User: The target is a sensor histidine kinase from an unclassified Paenibacillus, possibly just one domain of it. Its sequence is: MPTPKGVYEDVFRNMNEICKKLDRHEEERKRLDQMREEWISNVSHDMKTPLASIQGYAEFINDSATDLTAQELQEYTSIIKSKSMYMKDLLDDLNLTMRLRNHQLSSNRPIINAKTPERGHFSNVSIFRVQFIHTLQ
The starting minibinder is: DDEDEDEMSEELQELLEEFDELLERLDRILENQDPDDPDFFPDFREVVKLIAQTYSAIYEEFEKQYAQ

Predicted starting complex, target first:
């Protein structure tokens, strides 16, 4: 009859695997928290610029209304529309991120290749979404 | 079927819907752009002001979620 030593080694191996899994979850949670803080910092920076631009152009148009040609008015209002649509894109990214967080808690579906705007818009947003979803698995 | 976390999401969704409505209102104002209409500049200024206010409210609501 073999000694129970092999049974004890199996128990310790299983306990060690559980501890490693718990450690990985804690490290992933810390990484996710860091990425959230970086993401909110990037969002805050990116959101302030179009707001200031819209307020500035709107105030300029209002103050100069009688001096603007029809072409100049169209140019400046077109800029405000473009900045407003850029704000919409930022808000859509924010909404998607928050919905993915809530959806992951209930659905367990990975979304790995979310497309980002070209340059640094919400820097690392695609990486954050992939890492966030992967962590919740 | 659950309840508590969706309160923050609902507030954010309501603000996002308001922002979309304001963008549609801006588009209508700009489609009928007539500086001789005495309502054009007041309507334009009001919509841009509301866009800015709603945008700031969305940002503040988002930060509230992360502060917890």
């Amino acid at each position: 009859m073999p000694t129970p030593k092999g049974v004890y080694e199996d128990v310790f191996r299983n306990m060690n695997e559980i501890c490693k899994k718990l450690d990985r979850h804690e490290e992933e949670r810390k990484r996710l928290d860091q990425m959230r803080e970086e993401w909110i910092s990037n969002v805050s920076h990116d959101m302030k610029t179009p707001l200031a631009s819209i307020q500035g152009y709107a105030e300029f148009i209002n103050d100069s209304a009688t001096d603007l040609t029809a072409q100049e008015l169209q140019e400046y209002t077109s800029i405000i529309k473009s900045k407003s649509m850029y704000m919409k894109d930022l808000l859509d990214d924010l909404n998607l991120t928050m919905r993915l967080r809530n959806h992951q808690l209930s659905s367990n579906r990975p979304i790995i290749n979310a497309k980002t705007p070209e340059r640094g818009h919400f820097s690392n947003v695609s990486i954050f979404r992939v890492q966030f979803i992967h962590t919740l698995q | 079927d659950d309840e508590d976390e969706d309160e923050m999401s609902e507030e954010l969704q309501e603000l996002l819907e308001e922002f979309d409505e304001l963008l549609e209102r801006l588009d209508r104002i700009l489609e009928n752009q007539d500086p001789d209409d005495p309502d054009f500049f007041p309507d334009f200024r009001e919509v841009v002001k509301l866009i800015a206010q709603t945008y700031s409210a969305i940002y503040e609501e988002f930060e509230k979620q992360y502060a917890q």

Advisor: Structures and outcomes here are computed, not measured: each effect on binding is judged from how a structure prediction model scored the interface.

User: I'm worried F19R+R45E might wreck binding. Phe19, on the binder's first helix, packs against the target's Met87, Lys88 and Leu91, and Arg45, on the second helix, rests on Asn62. Should I be?

Advisor: Yes, binding is predicted to worsen by a wide margin. The model finds no trustworthy placement for this variant, so there are no new contacts to read. Arg19 would put a positive charge near the target's Lys88, which probably hurts, but the share due to R45E can't be separated. The baseline stays as it was.

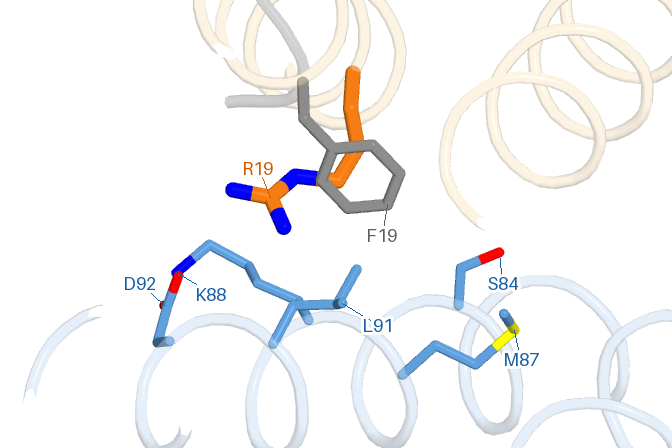
F19R close-up, with the old side chain in gray, the new one in orange and the target's Ser84, Met87, Lys88, Leu91 and Asp92 in blue. Only one of the repeated predictions is pictured each time, with dashes for its possible hydrogen bonds; the description keeps to bonds found in a majority of the models.

User: Say whether R45S+Q65Y raises binding. Arg45 packs on the target's Asn62, and Gln65, near the end of helix 2, packs on Met98.

Advisor: It doesn't; predicted binding is about flat, so the baseline is kept. Ser45 hydrogen-bonds to Asn62 and Tyr65 still lies on Met98. Each position keeps its target neighbor, which may be why little changes.

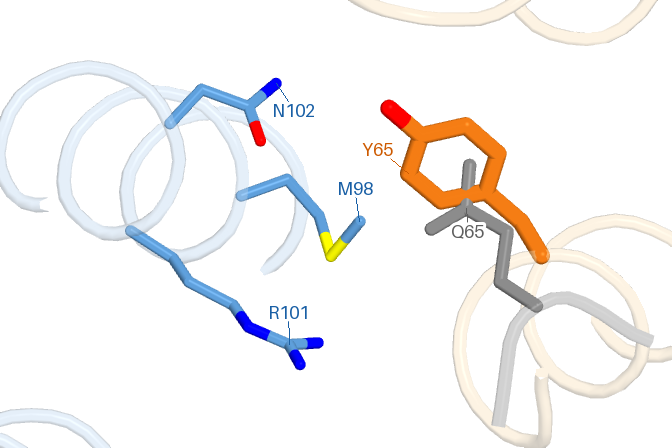
Q65Y close-up, with the target's Met98, Arg101 and Asn102.

User: Is the L23A variant going to bind the target worse? Leu23 is on helix 1, against the target's Ser84 and Lys88.

Advisor: Yes, worse, by the model's prediction, and the baseline doesn't change. Ala23 has no lasting contact with the target. Elsewhere, the binder's Gln33 and Tyr59 lose hydrogen bonds to Thr77 and Ser44, while Leu12 gains packing on Met98. The likely reason is size: alanine is too short to replace leucine's packing.

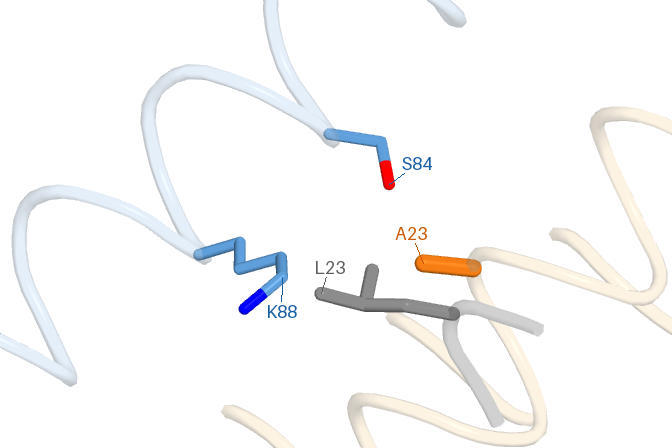
L23A close-up, with the target's Ser84 and Lys88.

User: What's the likely effect of Y55W+F62E? Both residues are on helix 2. Tyr55's side chain hydrogen-bonds to the backbone of the target's Met47 and packs on Met47, Leu51, Met87 and Leu91. Phe62 packs on Trp39, Leu94 and Met98.

Advisor: Likely a large loss in predicted binding, so the baseline stands. Again the model can't place the complex reliably. Glu62 would set a negative charge among greasy target residues, a plausible cause, though Y55W can't be cleared or blamed from this pair.

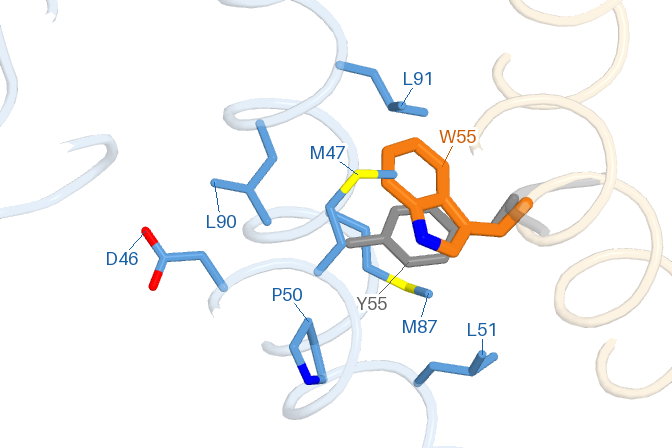
Y55W close-up, laid onto the earlier design's pose, with the target's Asp46, Met47, Pro50, Leu51, Met87, Leu90 and Leu91.

User: Should I prioritize F19W+F41Y when choosing which binders to make? Phe19 packs on the target's Met87, Lys88 and Leu91, and Phe41, on helix 2, on Ile61, Ala65 and Leu73.

Advisor: No, deprioritize it; predicted binding falls, and the baseline remains. The binder shifts in its pose. Trp19 touches Ser84, Met87 and Lys88 but not Leu91, while Tyr41 packs on Asp67 and its side chain hydrogen-bonds to the backbone of Leu68. The bulkier side chains may fit the original packing poorly, but the two effects can't be told apart.

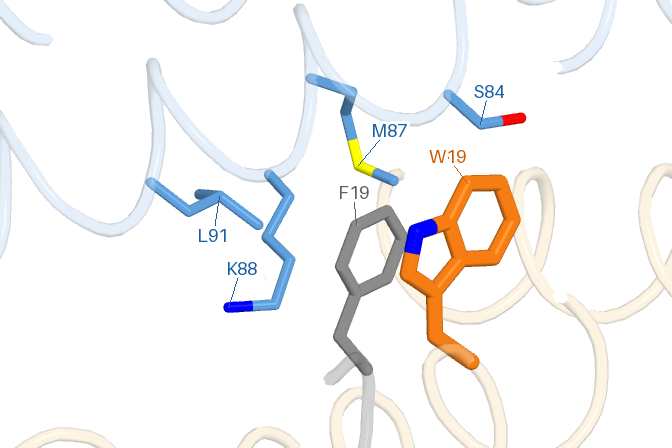
F19W close-up, with the target's Ser84, Met87, Lys88 and Leu91.

User: Does F62Y cost us anything in binding to the target? Phe62 sits against Trp39, Leu94 and Met98.

Advisor: Yes, some binding is predicted to be lost, and the baseline holds its place. Tyr62 packs on Val43 and Leu94, no longer on Trp39 or Met98. Tyrosine's added hydroxyl is polar, and probably unwelcome in such a greasy setting.

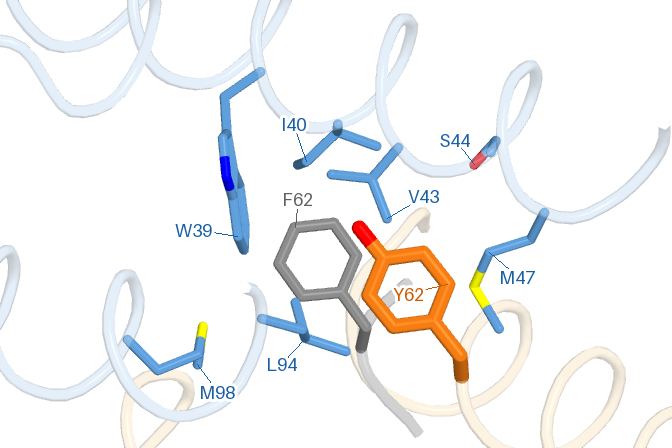
F62Y close-up, with the target's Trp39, Ile40, Val43, Ser44, Met47, Leu94 and Met98.

User: I'm worried Q65K might wreck binding, since Gln65 packs on the target's Met98. Should I be?

Advisor: No, it seems to leave predicted binding alone, and the baseline is unchanged. Lys65 holds no steady contact with the target, and Tyr59 loses its hydrogen bond to Ser44. The Met98 contact at this position probably counts for little.

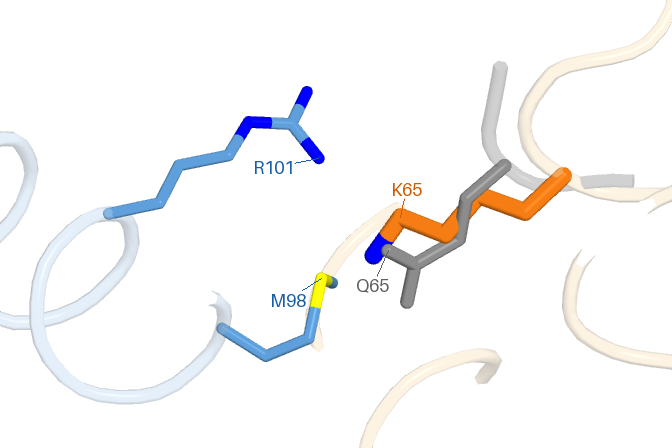
Q65K close-up, with the target's Met98 and Arg101.

User: Say whether D20E raises binding. Asp20, on helix 1, packs on the target's Lys88 and forms a salt bridge with it.

Advisor: It doesn't; it is predicted to lower it, so the baseline stays. Glu20 keeps both the packing and the salt bridge, so the contacts at this position don't explain the loss. Further off, Tyr59 trades its hydrogen bond to Ser44 for one to Lys48, and Tyr66 comes away from Trp39. Glutamate's extra length may fit less well, but that is a guess.

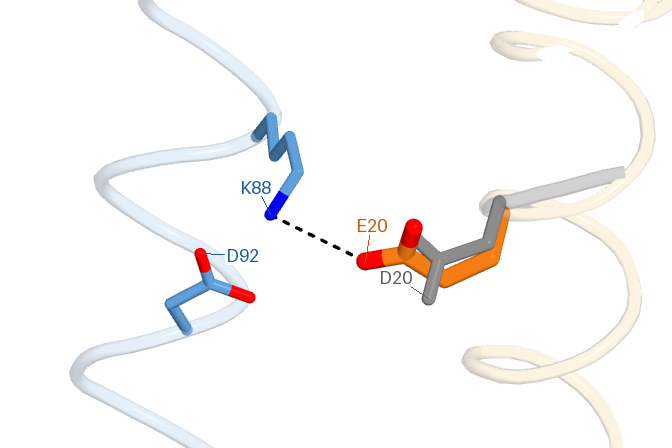
D20E close-up, with the target's Lys88 and Asp92.

User: Is the L12Q+L26R variant going to bind the target worse? Both leucines are on helix 1 and make only light contact: Leu12 with Met98, Leu26 with Lys81 and Ser84.

Advisor: Yes, much worse, according to the prediction, and the baseline is retained. No dependable pose emerges. Arg26 would bring a positive charge close to the target's Lys81, a likely source of repulsion, though L12Q may contribute too.

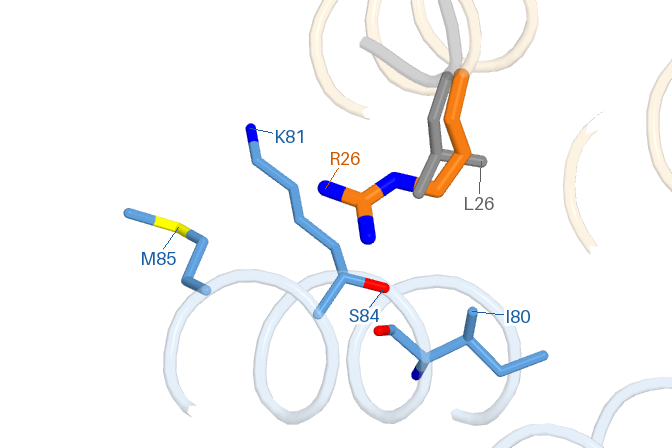
L26R close-up, laid onto the earlier design's pose, with the target's Ile80, Lys81, Ser84 and Met85.

User: What's the likely effect of F19I+R45I? As before, Phe19 packs on Met87, Lys88 and Leu91, and Arg45 on Asn62.

Advisor: Likely a large loss in predicted binding; the baseline still stands. With no reliable pose, there are no contacts to explain it. Greasy Ile45 may sit badly beside polar Asn62, but the pair doesn't show which substitution matters.

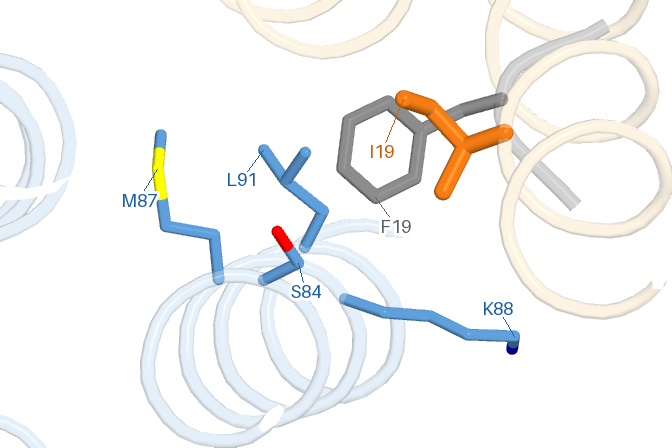
F19I close-up, with the target's Ser84, Met87, Lys88 and Leu91.

User: Should I prioritize F44V when choosing which binders to make? Phe44, on helix 2, packs on the target's Ala58, Ile61, Thr77 and Ile80.

Advisor: Yes, prioritize it; predicted binding rises by a large margin, and F44V becomes the new baseline. Val44 packs on Leu73 instead, and the whole pose shifts. Asp6, in the loop before helix 1, now forms salt bridges with the target's Arg36 and Arg101, and Met8 packs on Leu91. In exchange, Leu16, Phe19 and Leu23 each give up a contact. The smaller valine may let the binder settle differently.

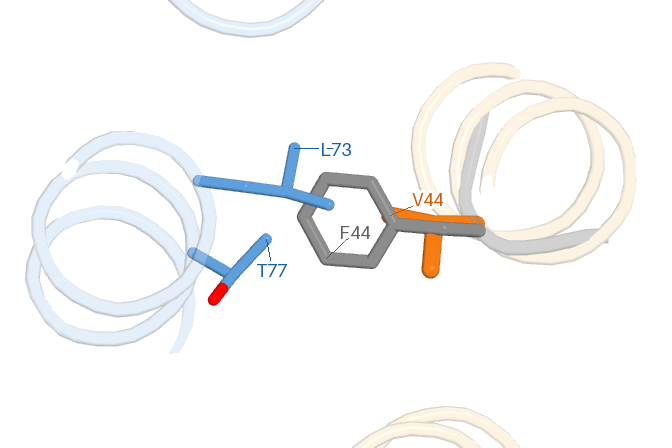
F44V close-up, with the old binder laid onto the new pose and the target's Leu73 and Thr77.

User: Does D6H cost us anything in binding to the target? It replaces the Asp6 that pairs with Arg36 and Arg101 and also packs on Met98.

Advisor: No real cost; predicted binding holds, and the F44V design remains the baseline. His6 only grazes Met98, and both salt bridges are gone. They probably add little here, so they are a doubtful explanation for the gain from F44V.

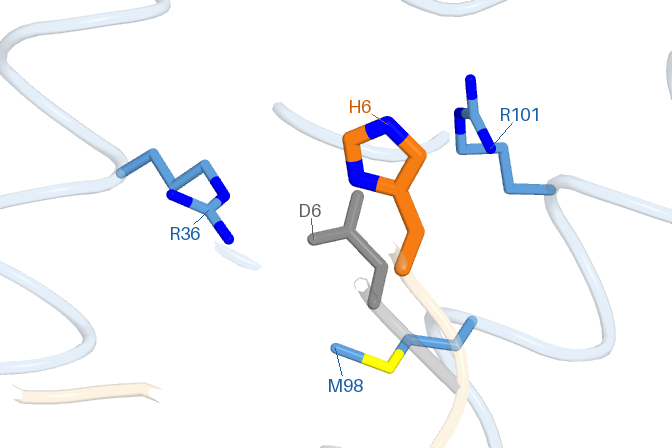
D6H close-up, with the target's Arg36, Met98 and Arg101.

User: I'm worried F19L+S56A might wreck binding. In the current pose Phe19 packs on Ser84, Met87 and Lys88, while Ser56, on helix 2, lightly meets Leu51 and Gln55. Should I be?

Advisor: No, it seems to leave predicted binding about where it was, and the baseline is kept. Leu19 packs only on Ser84, Ala56 keeps the same light contacts, and Asp6 loses its salt bridge to Arg101. Leucine is still greasy, which may be enough at position 19 in this pose.

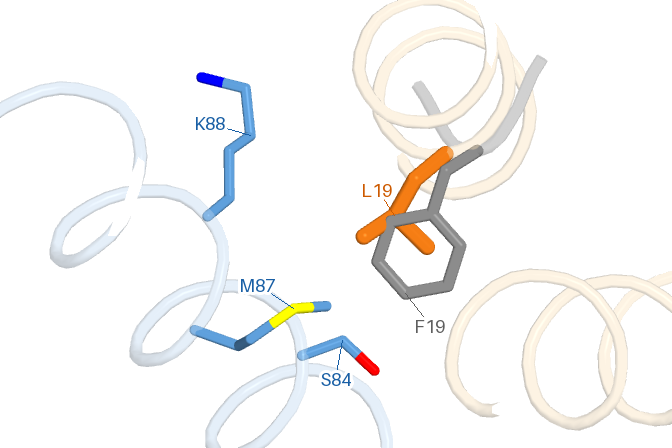
F19L close-up, with the target's Ser84, Met87 and Lys88.

User: Say whether L30Q+A67I raises binding. Leu30, at the end of helix 1, makes slight contact with Gln74 and Thr77; Ala67, near the binder's C-terminus, has no steady contact.

Advisor: It does: a plain gain is predicted, and both substitutions carry forward into the new baseline. Gln30 hydrogen-bonds to the target's Gln74 and Thr77, and Ile67 lightly touches Ile40. Elsewhere, Arg45's side chain gains a hydrogen bond to the backbone of Thr66, and Ser56 gains one to Gln55. A polar side chain probably suits polar Gln74 and Thr77 better than leucine does, but A67I may share the credit.

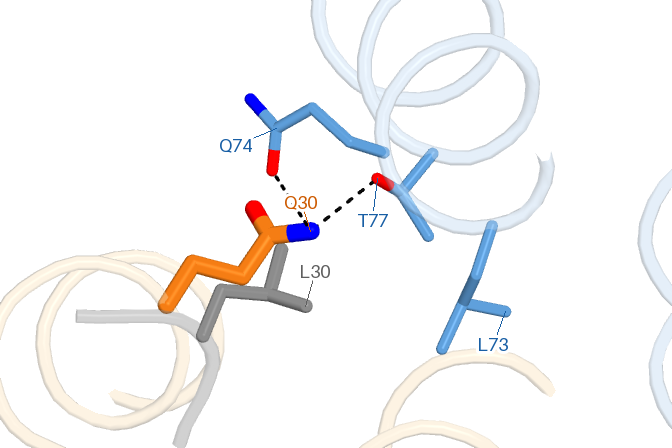
L30Q close-up, with the target's Leu73, Gln74 and Thr77.

User: Is the D27E variant going to bind the target worse? Asp27, on helix 1, has a salt bridge with Lys81.

Advisor: No, about equally, as far as the model can tell, so the baseline stays put. Glu27 makes the same salt bridge, and keeping the negative charge is the likely reason nothing much changes.

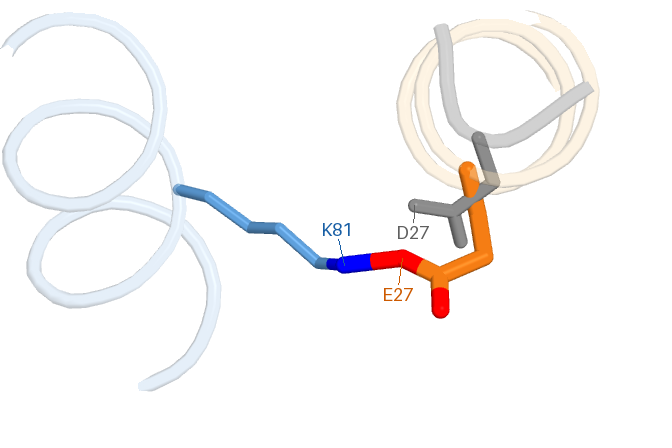
D27E close-up, with the target's Lys81.

User: What's the likely effect of M8F+R45K? Met8, in the leading loop, packs on Leu91 and Asn95. Arg45's side chain hydrogen-bonds to the backbones of Ile61 and Thr66 and packs on Ile61 and Asn62, while its own backbone hydrogen-bonds to Asn62.

Advisor: Likely no real change in predicted binding, and the baseline is not replaced. Phe8 reaches further, adding Leu94 and Met98. Lys45 keeps the Ile61 packing and the backbone bond to Asn62 but loses the side-chain hydrogen bonds. The larger greasy contact at 8 may offset what is lost at 45.

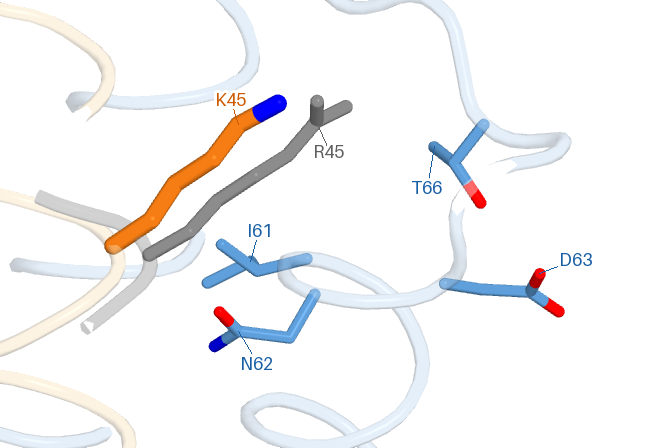
R45K close-up, with the target's Ile61, Asn62, Asp63 and Thr66.

User: Should I prioritize F40L+Y66G when choosing which binders to make? Both are on helix 2: Phe40 packs on Leu73, and Tyr66 on Ile40 and Leu94.

Advisor: No, deprioritize it; predicted binding falls, and the baseline stands. Leu40 makes only slight contact with Ala70 and Leu73, and Gly66 with Ile40. Gln30 also loses its hydrogen bond to Gln74. Both new residues are smaller, so lost packing is the likely cause, with no way to divide it between them.

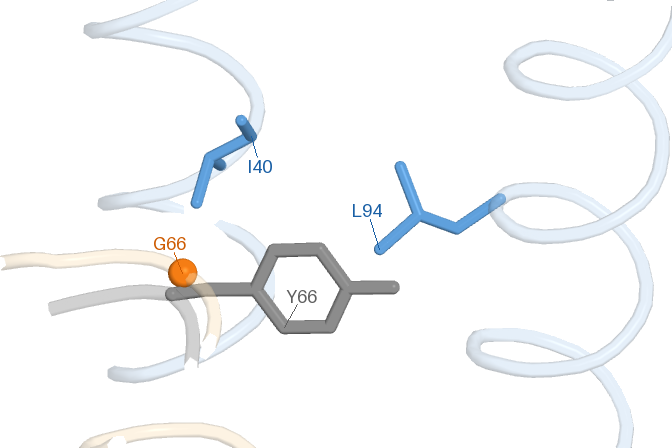
Y66G close-up, with the target's Ile40 and Leu94.

User: Does V44F+Y66F cost us anything in binding to the target? Val44 packs on Leu73, and Tyr66 on Ile40 and Leu94.

Advisor: No clear cost; predicted binding holds, and the baseline is unchanged. Phe44 packs on Leu73, Gln74 and Thr77, and Phe66 on Ile40 and Met98, but Gln30 loses both its hydrogen bonds. The added greasy contact may balance that loss.

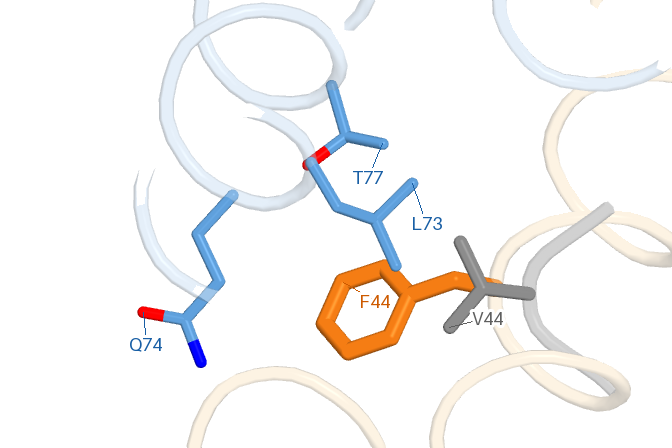
V44F close-up, with the target's Leu73, Gln74 and Thr77.

User: Which design comes out on top?

Advisor: The one carrying F44V, L30Q and A67I, predicted to bind far better than the start. Its sequence is: DDEDEDEMSEELQELLEEFDELLERLDRIQENQDPDDPDFFPDVREVVKLIAQTYSAIYEEFEKQYIQ

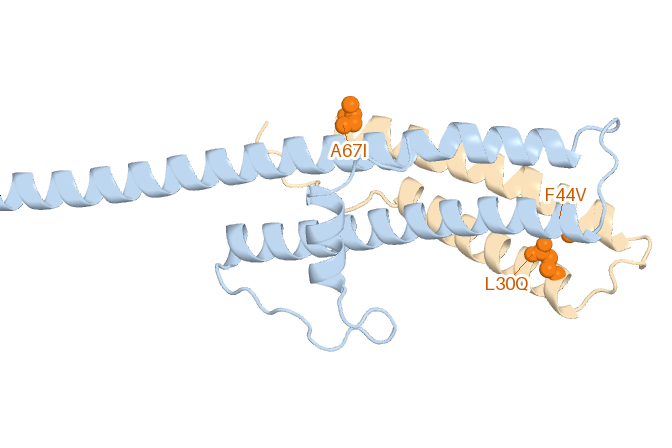
The whole final complex, with the target in pale blue, the binder in pale orange and the side chains that differ from the start as orange spheres.

User: So what does this target want from a binder?

Advisor: The predictions favor a greasy core on helix 2, flanked by acids on helix 1. Phe62 is the clearest anchor, set among Ile40, Val43, Met47, Leu91 and Leu94: tyrosine there lowers predicted binding, and glutamate appears in a pair that fares far worse. Leu23 should keep its size. Tyr55, Phe41, Phe40 and Tyr66 also pack on the target, but changes to them were tried only in pairs, so their separate worth is uncertain.

Opposite the target's lysines, the predictions favor negative charge: Asp20 facing Lys88, where even glutamate does worse, and Asp27 facing Lys81, where glutamate does equally well. Arginine at 19 or 26, near those lysines, is best avoided, although both were tested alongside other changes. Position 19 looks best kept greasy; leucine is tolerated in the later pose.

Valine at 44 brought the largest predicted gain, yet phenylalanine, paired with Y66F, is tolerated there later, so its value seems to depend on the surroundings. Glutamine at 30 suits Gln74 and Thr77, but its hydrogen bonds don't look essential. Positions 6 and 65 appear forgiving, and 45 accepts serine or lysine in pairs that hold steady, whereas glutamate and isoleucine there appear only in pairs that do far worse.